User: What surface does this nanobody cover on its target, a DinB-like domain-containing protein from Staphylococcaceae?

Target: MIREQFQASYNLLKKHIKDIDEEKATLQPAIANNNIKWQLGHLILLNDFLVFETINGQKVLEQSAAKYFLWGTSPINFDGNEPSFDELKVLLNEQLDRIFNSLEKQLEKDRNEPIVLKDVDIVMNNFNESIHFAIIHTNRHFGQIVLLKSMISELD

Starting nanobody: QVQLVESGGGMVQPGGSLRLSCAASGFTFSLALMHWVRRAPGKGPEWVSTIFDFFGLIYYADSVKGRFTISRDNAKNTLYLQMNSLKPEDTALYYCAKTDVTFDTDGDGPTYWGQGTQVTVSS

The predicted pose of the binder on its target:
């Protein structure tokens, strides 16, 4: 079931972002705290954290994560050195392949350190817990992307 | 109960050095997303440096790169900022800060702040 949930979530996300260009991805509606580009970068970064604990060889995100996409960041930090939206779309596809290639092995592992999410009263001590939580996390940010997309369409 | 207590501020001449410390308690320090943030007189907060061990991540604002070094001692639950080649522009109240790892992310910045320690760089 978890494979099908990842596949469905990523298919829907890819469908909705396929035709979004850099200009639209960086538009921030006045009532929003971020934009579609930030949402996608944050989603990719945090899913690597939830599934693999570390950024597993992803050079584009590994060194820039705190500046651009980590908790407590926003698009105000973008300075032209962050990944482009097209690069983020590529990274999203590559991430799904990496997840599928290691999913069964990862589901059997403990985390070196627990994840504590105080705002929802959850502690995750193993990758089974954090990988299943990644489905919830992915769809939260997908929903926000869809809403942002609708807001930007009203600006045309 | 999260507590962050900064120390090590003071007055120093341009070109001088200071080392700030932040004693932390009430959370698992080694797992924490930690920052140094400064506020100059009449200005908003400026993000100086961040450390997060899970990503092997250390970040510096361009204004301090090459001059400041963030570090942590997990055995002592202490965050450090080594500040070298200080300039008058570095005069500010320096805060130790923690951002919670949360599900409900909306870009509000750090969750917990210390009281701050004053750094004054003047002739």
């Amino acid at each position: 079931m978890i494979r099908e949930q990842f596949q469905a979530s990523y298919n829907l996300l890819k469908k909705h972002i396929k035709d979004i260009d850099e200009e639209k991805a960086t538009l921030q509606p006045a009532i929003a705290n971020n934009n579609i580009k930030w949402q996608l970068g944050h989603l990719i970064l945090l899913n690597d954290f939830l599934v693999f604990e570390t950024i597993n060889g992803q050079k584009v995100l590994e060194q820039s994560a705190a500046k651009y996409f980590l908790w407590g960041t926003s698009p105000i930090n973008f300075d032209g050195n962050e990944p482009s939206f097209d690069e983020l779309k590529v990274l999203l596809n590559e991430q799904l392949d990496r997840i599928f290639n290691s999913l069964e092995k990862q589901l059997e592992k403990d985390r070196n350190e627990p994840i504590v999410l105080k705002d929802v009263d959850i502690v995750m001590n193993n990758f089974n817990e954090s990988i299943h939580f990644a489905i919830i996390h992915t769809n939260r940010h997908f929903g926000q992307i869809v809403l942002l997309k609708s807001m930007i369409s009203e600006l045309d | 109960q999260v507590q962050l207590v900064e120390s090590g501020g003071g007055m120093v001449q341009p070109g001088g050095s200071l080392r700030l410390s932040c004693a932390a308690s009430g959370f698992t320090f080694s797992l924490a997303l930690m920052h140094w943030v400064r506020r100059a007189p009449g200005k908003g907060p400026e993000w100086v440096s961040t450390i997060f061990d899970f990503f092997g991540l250390i970040y510096y604002a361009d204004s301090v790169k090459g001059r400041f070094t963030i570090s942590r001692d997990n055995a002592k639950n202490t965050l450090y900022l080594q500040m070298n080649s200080l300039k008058p522009e570095d005069t500010a109240l320096y805060y130790c800060a923690k951002t919670d790892v949360t599900f409900d992310t909306d870009g509000d910045g750090p969750t917990y702040w210390g009281q701050g320690t004053q750094v004054t760089v003047s002739s």

Reply: It covers a mixture of helices and loops. Its CDR2 lies against target residues F49, A66, L70 and W71, while CDR3 reaches from W71 across to D119, V120, F133, I136 and R140. Numbering runs sequentially along each chain, without an antibody scheme. All structures and binding effects here are computed predictions, not measurements.

User: With that design as the reference, what's G to R at position 56 likely to do to binding?

Reply: Likely nothing, so the reference stays. Neither glycine nor arginine keeps a steady contact with the target from this CDR2 position. The binder's T105 loses contact with target H42, at no apparent cost.

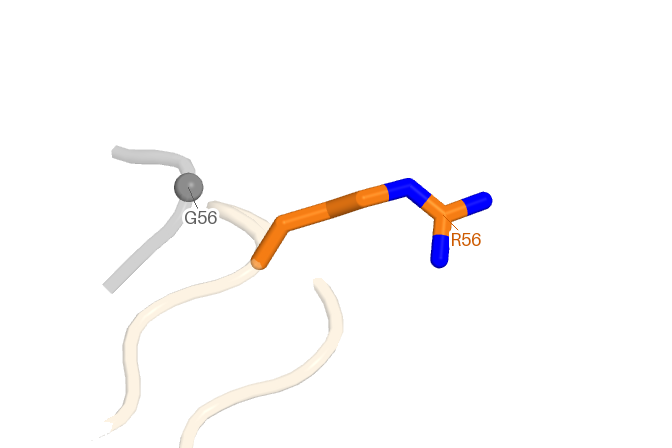
G to R at position 56, with the old residue gray and the new one orange; target residues, blue in other close-ups, are too distant to appear. Each close-up shows one of several predicted models, with close polar atoms joined by dashes; the description keeps to bonds found in a majority of the models.

User: Does F to K at position 103 strengthen or weaken the complex?

Reply: It is predicted to weaken it. In CDR3, F103 rests against target V120, F133, I136 and R140, and its backbone hydrogen-bonds to D119. The lysine variant cannot be placed reliably. A positive charge probably sits poorly in a mostly nonpolar site beside an arginine.

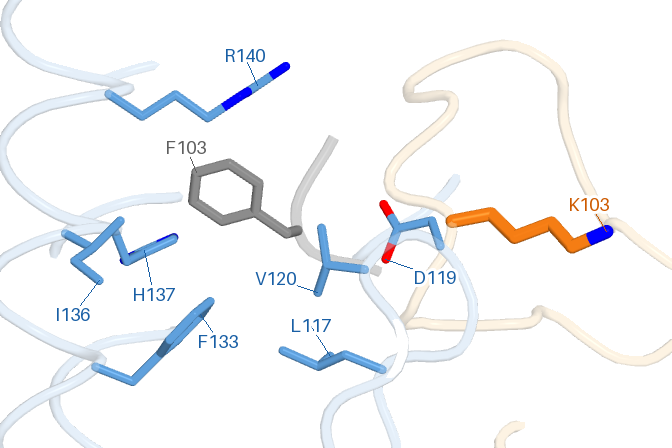
F to K at position 103, overlaid on the reference pose near target V120, F133, I136 and R140.

User: With F to T at position 103, is the variant a stronger binder than the reference or a weaker one?

Reply: A weaker one in the prediction, again without a trustworthy arrangement of the complex. Threonine is uncharged, but presumably too short and polar to replace the ring's packing.

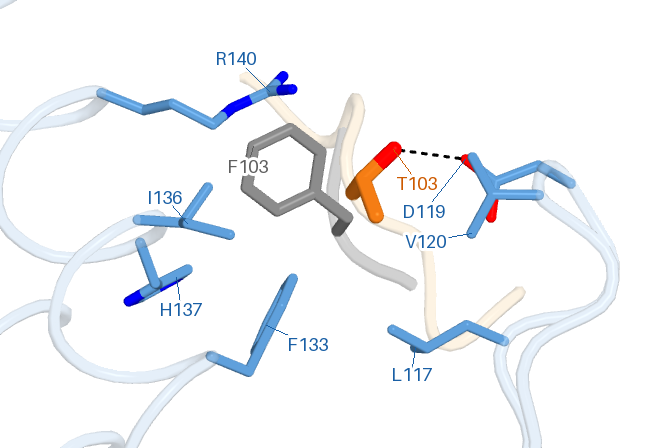
F to T at position 103, with target D119, V120, F133 and I136.

User: How would you describe the impact of T to P at position 102?

Reply: Negative, most likely. The binder's T102 touches target D119 and makes a backbone hydrogen bond to W71. Proline restricts the backbone and lacks an amide hydrogen, which could distort CDR3, though there is no dependable model of the bound variant to confirm that.

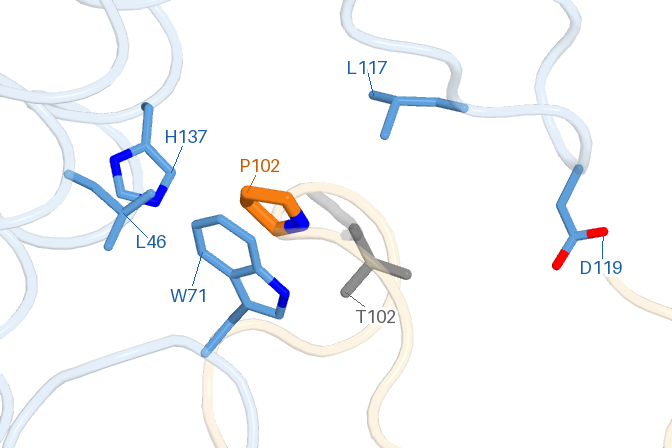
T to P at position 102, near target W71, L117 and D119.

User: What's G to A at position 109 likely to do?

Reply: Likely enhance binding, and this variant becomes the reference. In CDR3, glycine only grazes target G72, while alanine brushes both W71 and G72. The binder also shifts: its T28, F52 and F54 gain contacts with target E113, F49 and D48, respectively, while its L33, F54 and Y59 lose theirs with W71, E113 and K67. The methyl group may steady the loop, but its faint contacts alone hardly explain the gain.

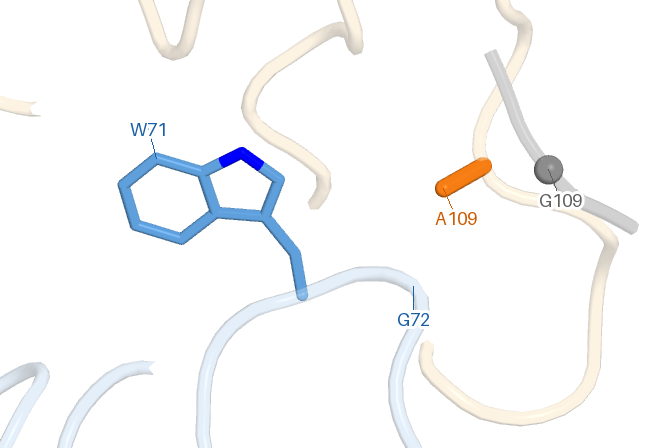
G to A at position 109 beside target W71 and G72, with the old binder overlaid on the new pose.

User: Does F to Q at position 103 strengthen or weaken this complex?

Reply: The prediction is that it weakens it. The reference's ring now touches target H137 as well as V120, F133, I136 and R140. Glutamine leaves the binder's placement uncertain, and its polar amide is probably a poor match for that hydrophobic surface.

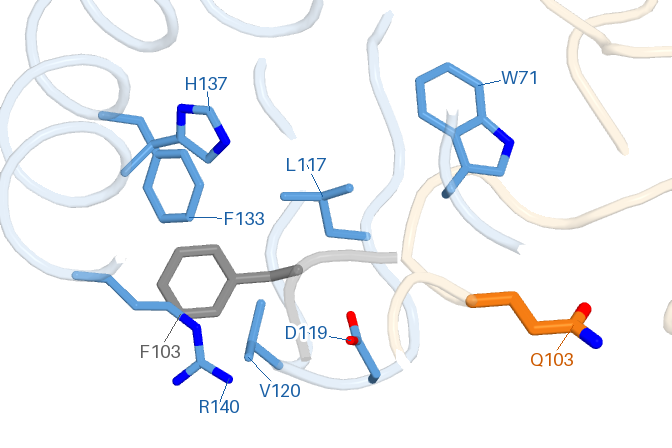
F to Q at position 103, overlaid on the reference pose near target V120, F133, H137 and R140.

User: Is the next step, A to S at position 109, a stronger binder or a weaker one?

Reply: Neither; it is expected to bind about equally, so alanine stays. Serine adds a hydrogen bond to the backbone of target G72, and the binder's L33 regains target W71. The new bond may only repay the cost of taking the hydroxyl out of water.

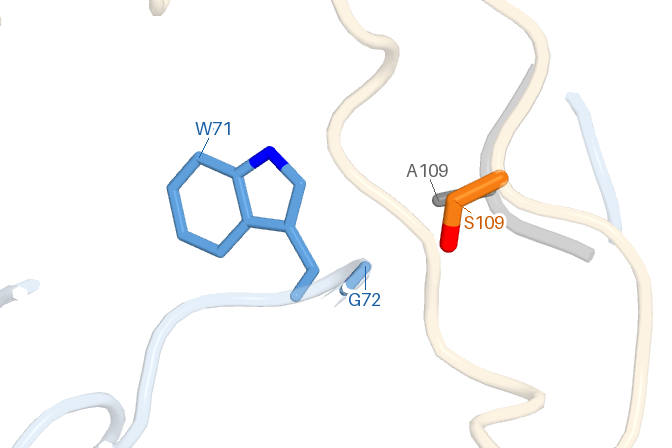
A to S at position 109, beside target W71 and G72.

User: What about the impact of L to G at position 31?

Reply: Positive, most likely, and the substitution joins A109 in the reference. In CDR1, leucine lies against target F49 and E113, whereas glycine has no lasting contact. The binder resettles, bringing its F54 onto target P114, I115 and V116, while its T28 leaves E113 and its F52 leaves F49 and L70. Removing the leucine may free CDR2 to find a better fit.

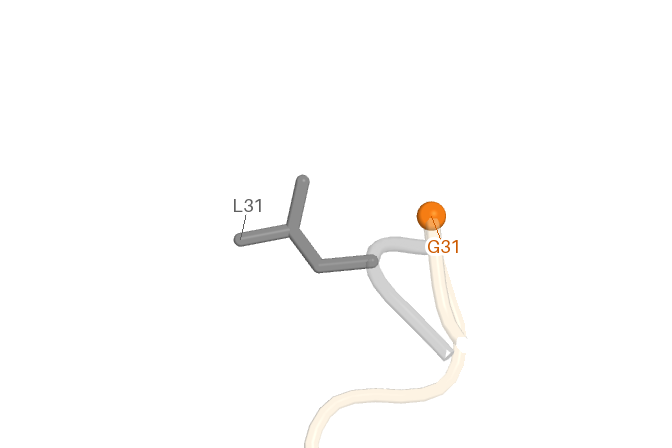
L to G at position 31, with the old binder overlaid on the new pose and no target residue near enough to show.

User: What's A to V at position 109 likely to do to binding?

Reply: Likely diminish it. Alanine now rests on target W71, and so does valine, but the binder's Y59 loses target K67. The local contacts don't explain the drop; a branched side chain may suit this loop less well than alanine or serine.

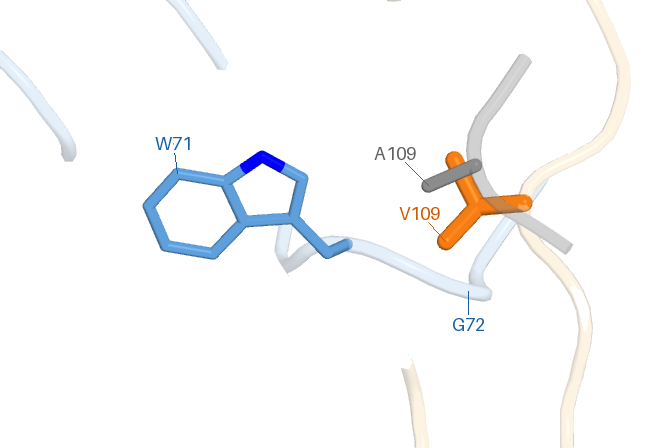
A to V at position 109, next to target W71 and G72.

User: Does F to L at position 54 strengthen or weaken the complex?

Reply: It weakens the modelled complex. Phenylalanine covers target P114, I115 and V116, while leucine touches only E113, and the neighbouring binder residue F55 loses target L46. Those losses apparently outweigh new hydrogen bonds from the binder's S30 and D106 to target E113 and G72, and a contact between D106 and target W38.

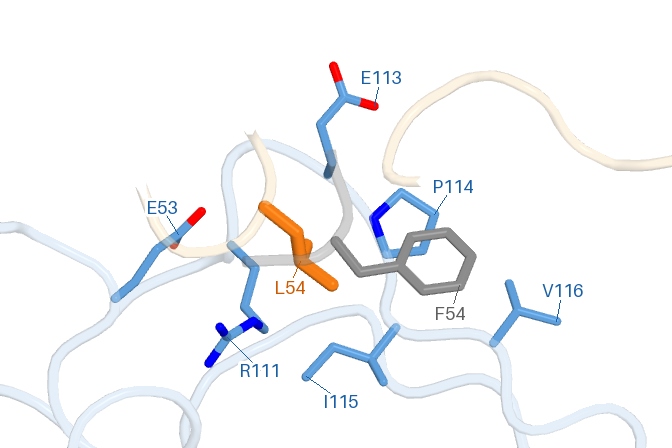
F to L at position 54, with target E113, P114, I115 and V116.

User: Does D to I at position 53 give a stronger binder or a weaker one?

Reply: A weaker one, by prediction. Aspartate hardly reaches target E113, and isoleucine packs against it, so the contacts offer no clear reason. Aspartate might help shape CDR2, or a nonpolar side chain might be a poor neighbour for glutamate.

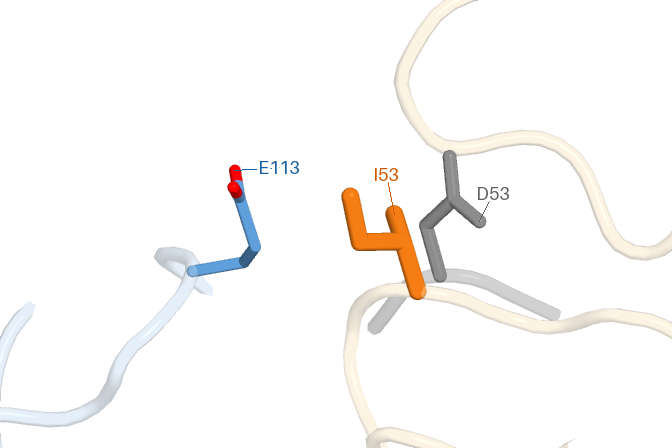
D to I at position 53, beside target E113.

User: How would you describe the impact of L to T at position 57?

Reply: Strongly negative, most likely. This CDR2 leucine spans target F49, Q63 and A66, whereas threonine meets only L70. Elsewhere, the binder's T102 and F103 lose contacts with target D119, and its L33 trades L70 for W71. A hydrogen bond from binder G56 to target Q63 and a salt bridge from binder D62 to target K67 do not compensate. Leucine's nonpolar reach may help seat the whole binder.

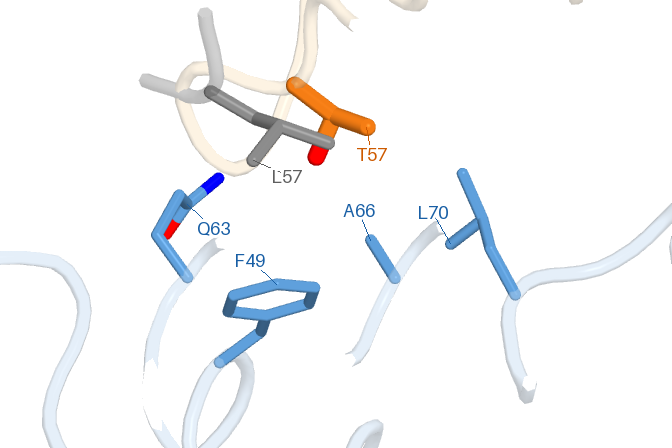
L to T at position 57, among target F49, Q63, A66 and L70.

User: What's F to Q at position 54 likely to do?

Reply: Likely enhance binding, so Q54 enters the reference alongside G31 and A109. Glutamine gives up the ring's packing on target P114 and V116, keeps I115, and hydrogen-bonds to the backbone of V116. An amide suits a strand's exposed backbone, which may explain why it outranks phenylalanine while leucine, which loses the strand, falls behind.

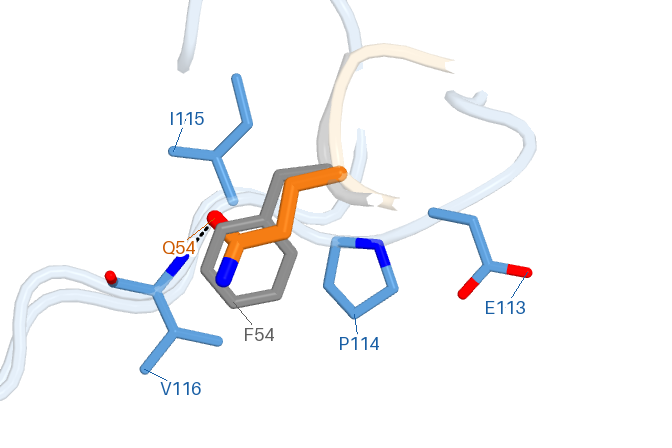
F to Q at position 54, with target P114, I115 and V116.

User: Does F to W at position 55 strengthen or weaken the complex?

Reply: It is predicted to weaken it greatly. In CDR2, F55 nestles among target L46, F49, L70, W71 and I115. Tryptophan keeps F49 and L70 but exchanges the rest for L45 and E53, hydrogen-bonding to the E53 backbone. The binder's Q54 also moves from target I115 to F49. The larger ring probably cannot fit the same way.

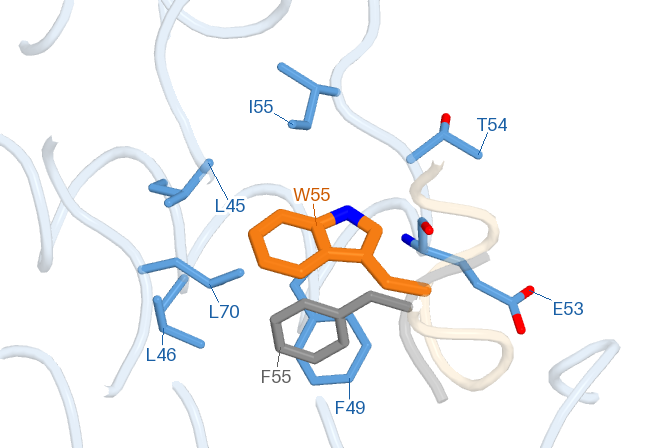
F to W at position 55, among target L45, L46, F49, E53 and L70.

User: Which better describes F to A at position 103, a stronger binder or a weaker one?

Reply: A far weaker one, as computed. Alanine keeps the backbone hydrogen bonds to target D119 and R140 and still touches V120 and F133, but loses the packing on I136 and R140. The binder's D106 also loses hydrogen bonds to target H42, H137 and H141, while gaining one to N34. The ring seems both to fill its site and to position the rest of CDR3.

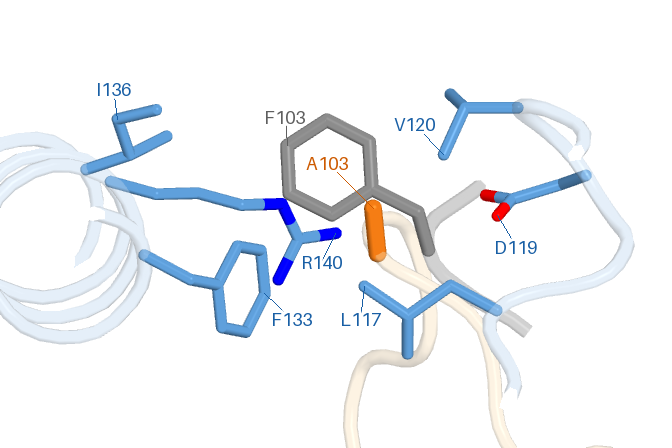
F to A at position 103, with target V120, F133, I136 and R140.

User: Which design ranks best overall?

Reply: The one with L to G at position 31, F to Q at position 54 and G to A at position 109. Its predicted binding is far better than the starting design's, with moderate confidence in the interface.

Final nanobody: QVQLVESGGGMVQPGGSLRLSCAASGFTFSGALMHWVRRAPGKGPEWVSTIFDQFGLIYYADSVKGRFTISRDNAKNTLYLQMNSLKPEDTALYYCAKTDVTFDTDGDAPTYWGQGTQVTVSS

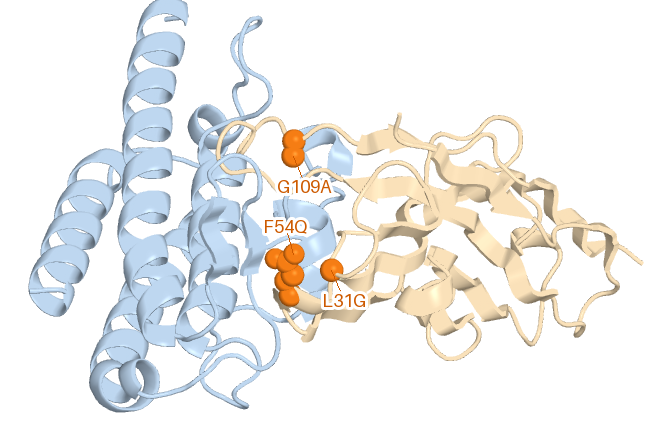
The final complex, with the target pale blue, the binder pale orange and the substituted positions as orange spheres.

User: So what does this target want from a binder?

Reply: The predictions favor hydrophobic anchors of the appropriate size: binder F103 against target V120, F133, I136 and R140, binder F55 among target L46, F49, L70, W71 and I115, and binder L57 by target Q63 and A66. Polar contacts surround them in the final model, with the CDR3 backbone bonding to target D119 and binder D106 to the target's histidines.

They also favor glutamine at binder position 54 to reach the target's V116 backbone, glycine over leucine at 31, and a small side chain, alanine or serine, at 109. They argue against small, polar or charged replacements at 103, tryptophan at 55, threonine at 57, proline at 102, leucine at 54, isoleucine at 53 and valine at 109.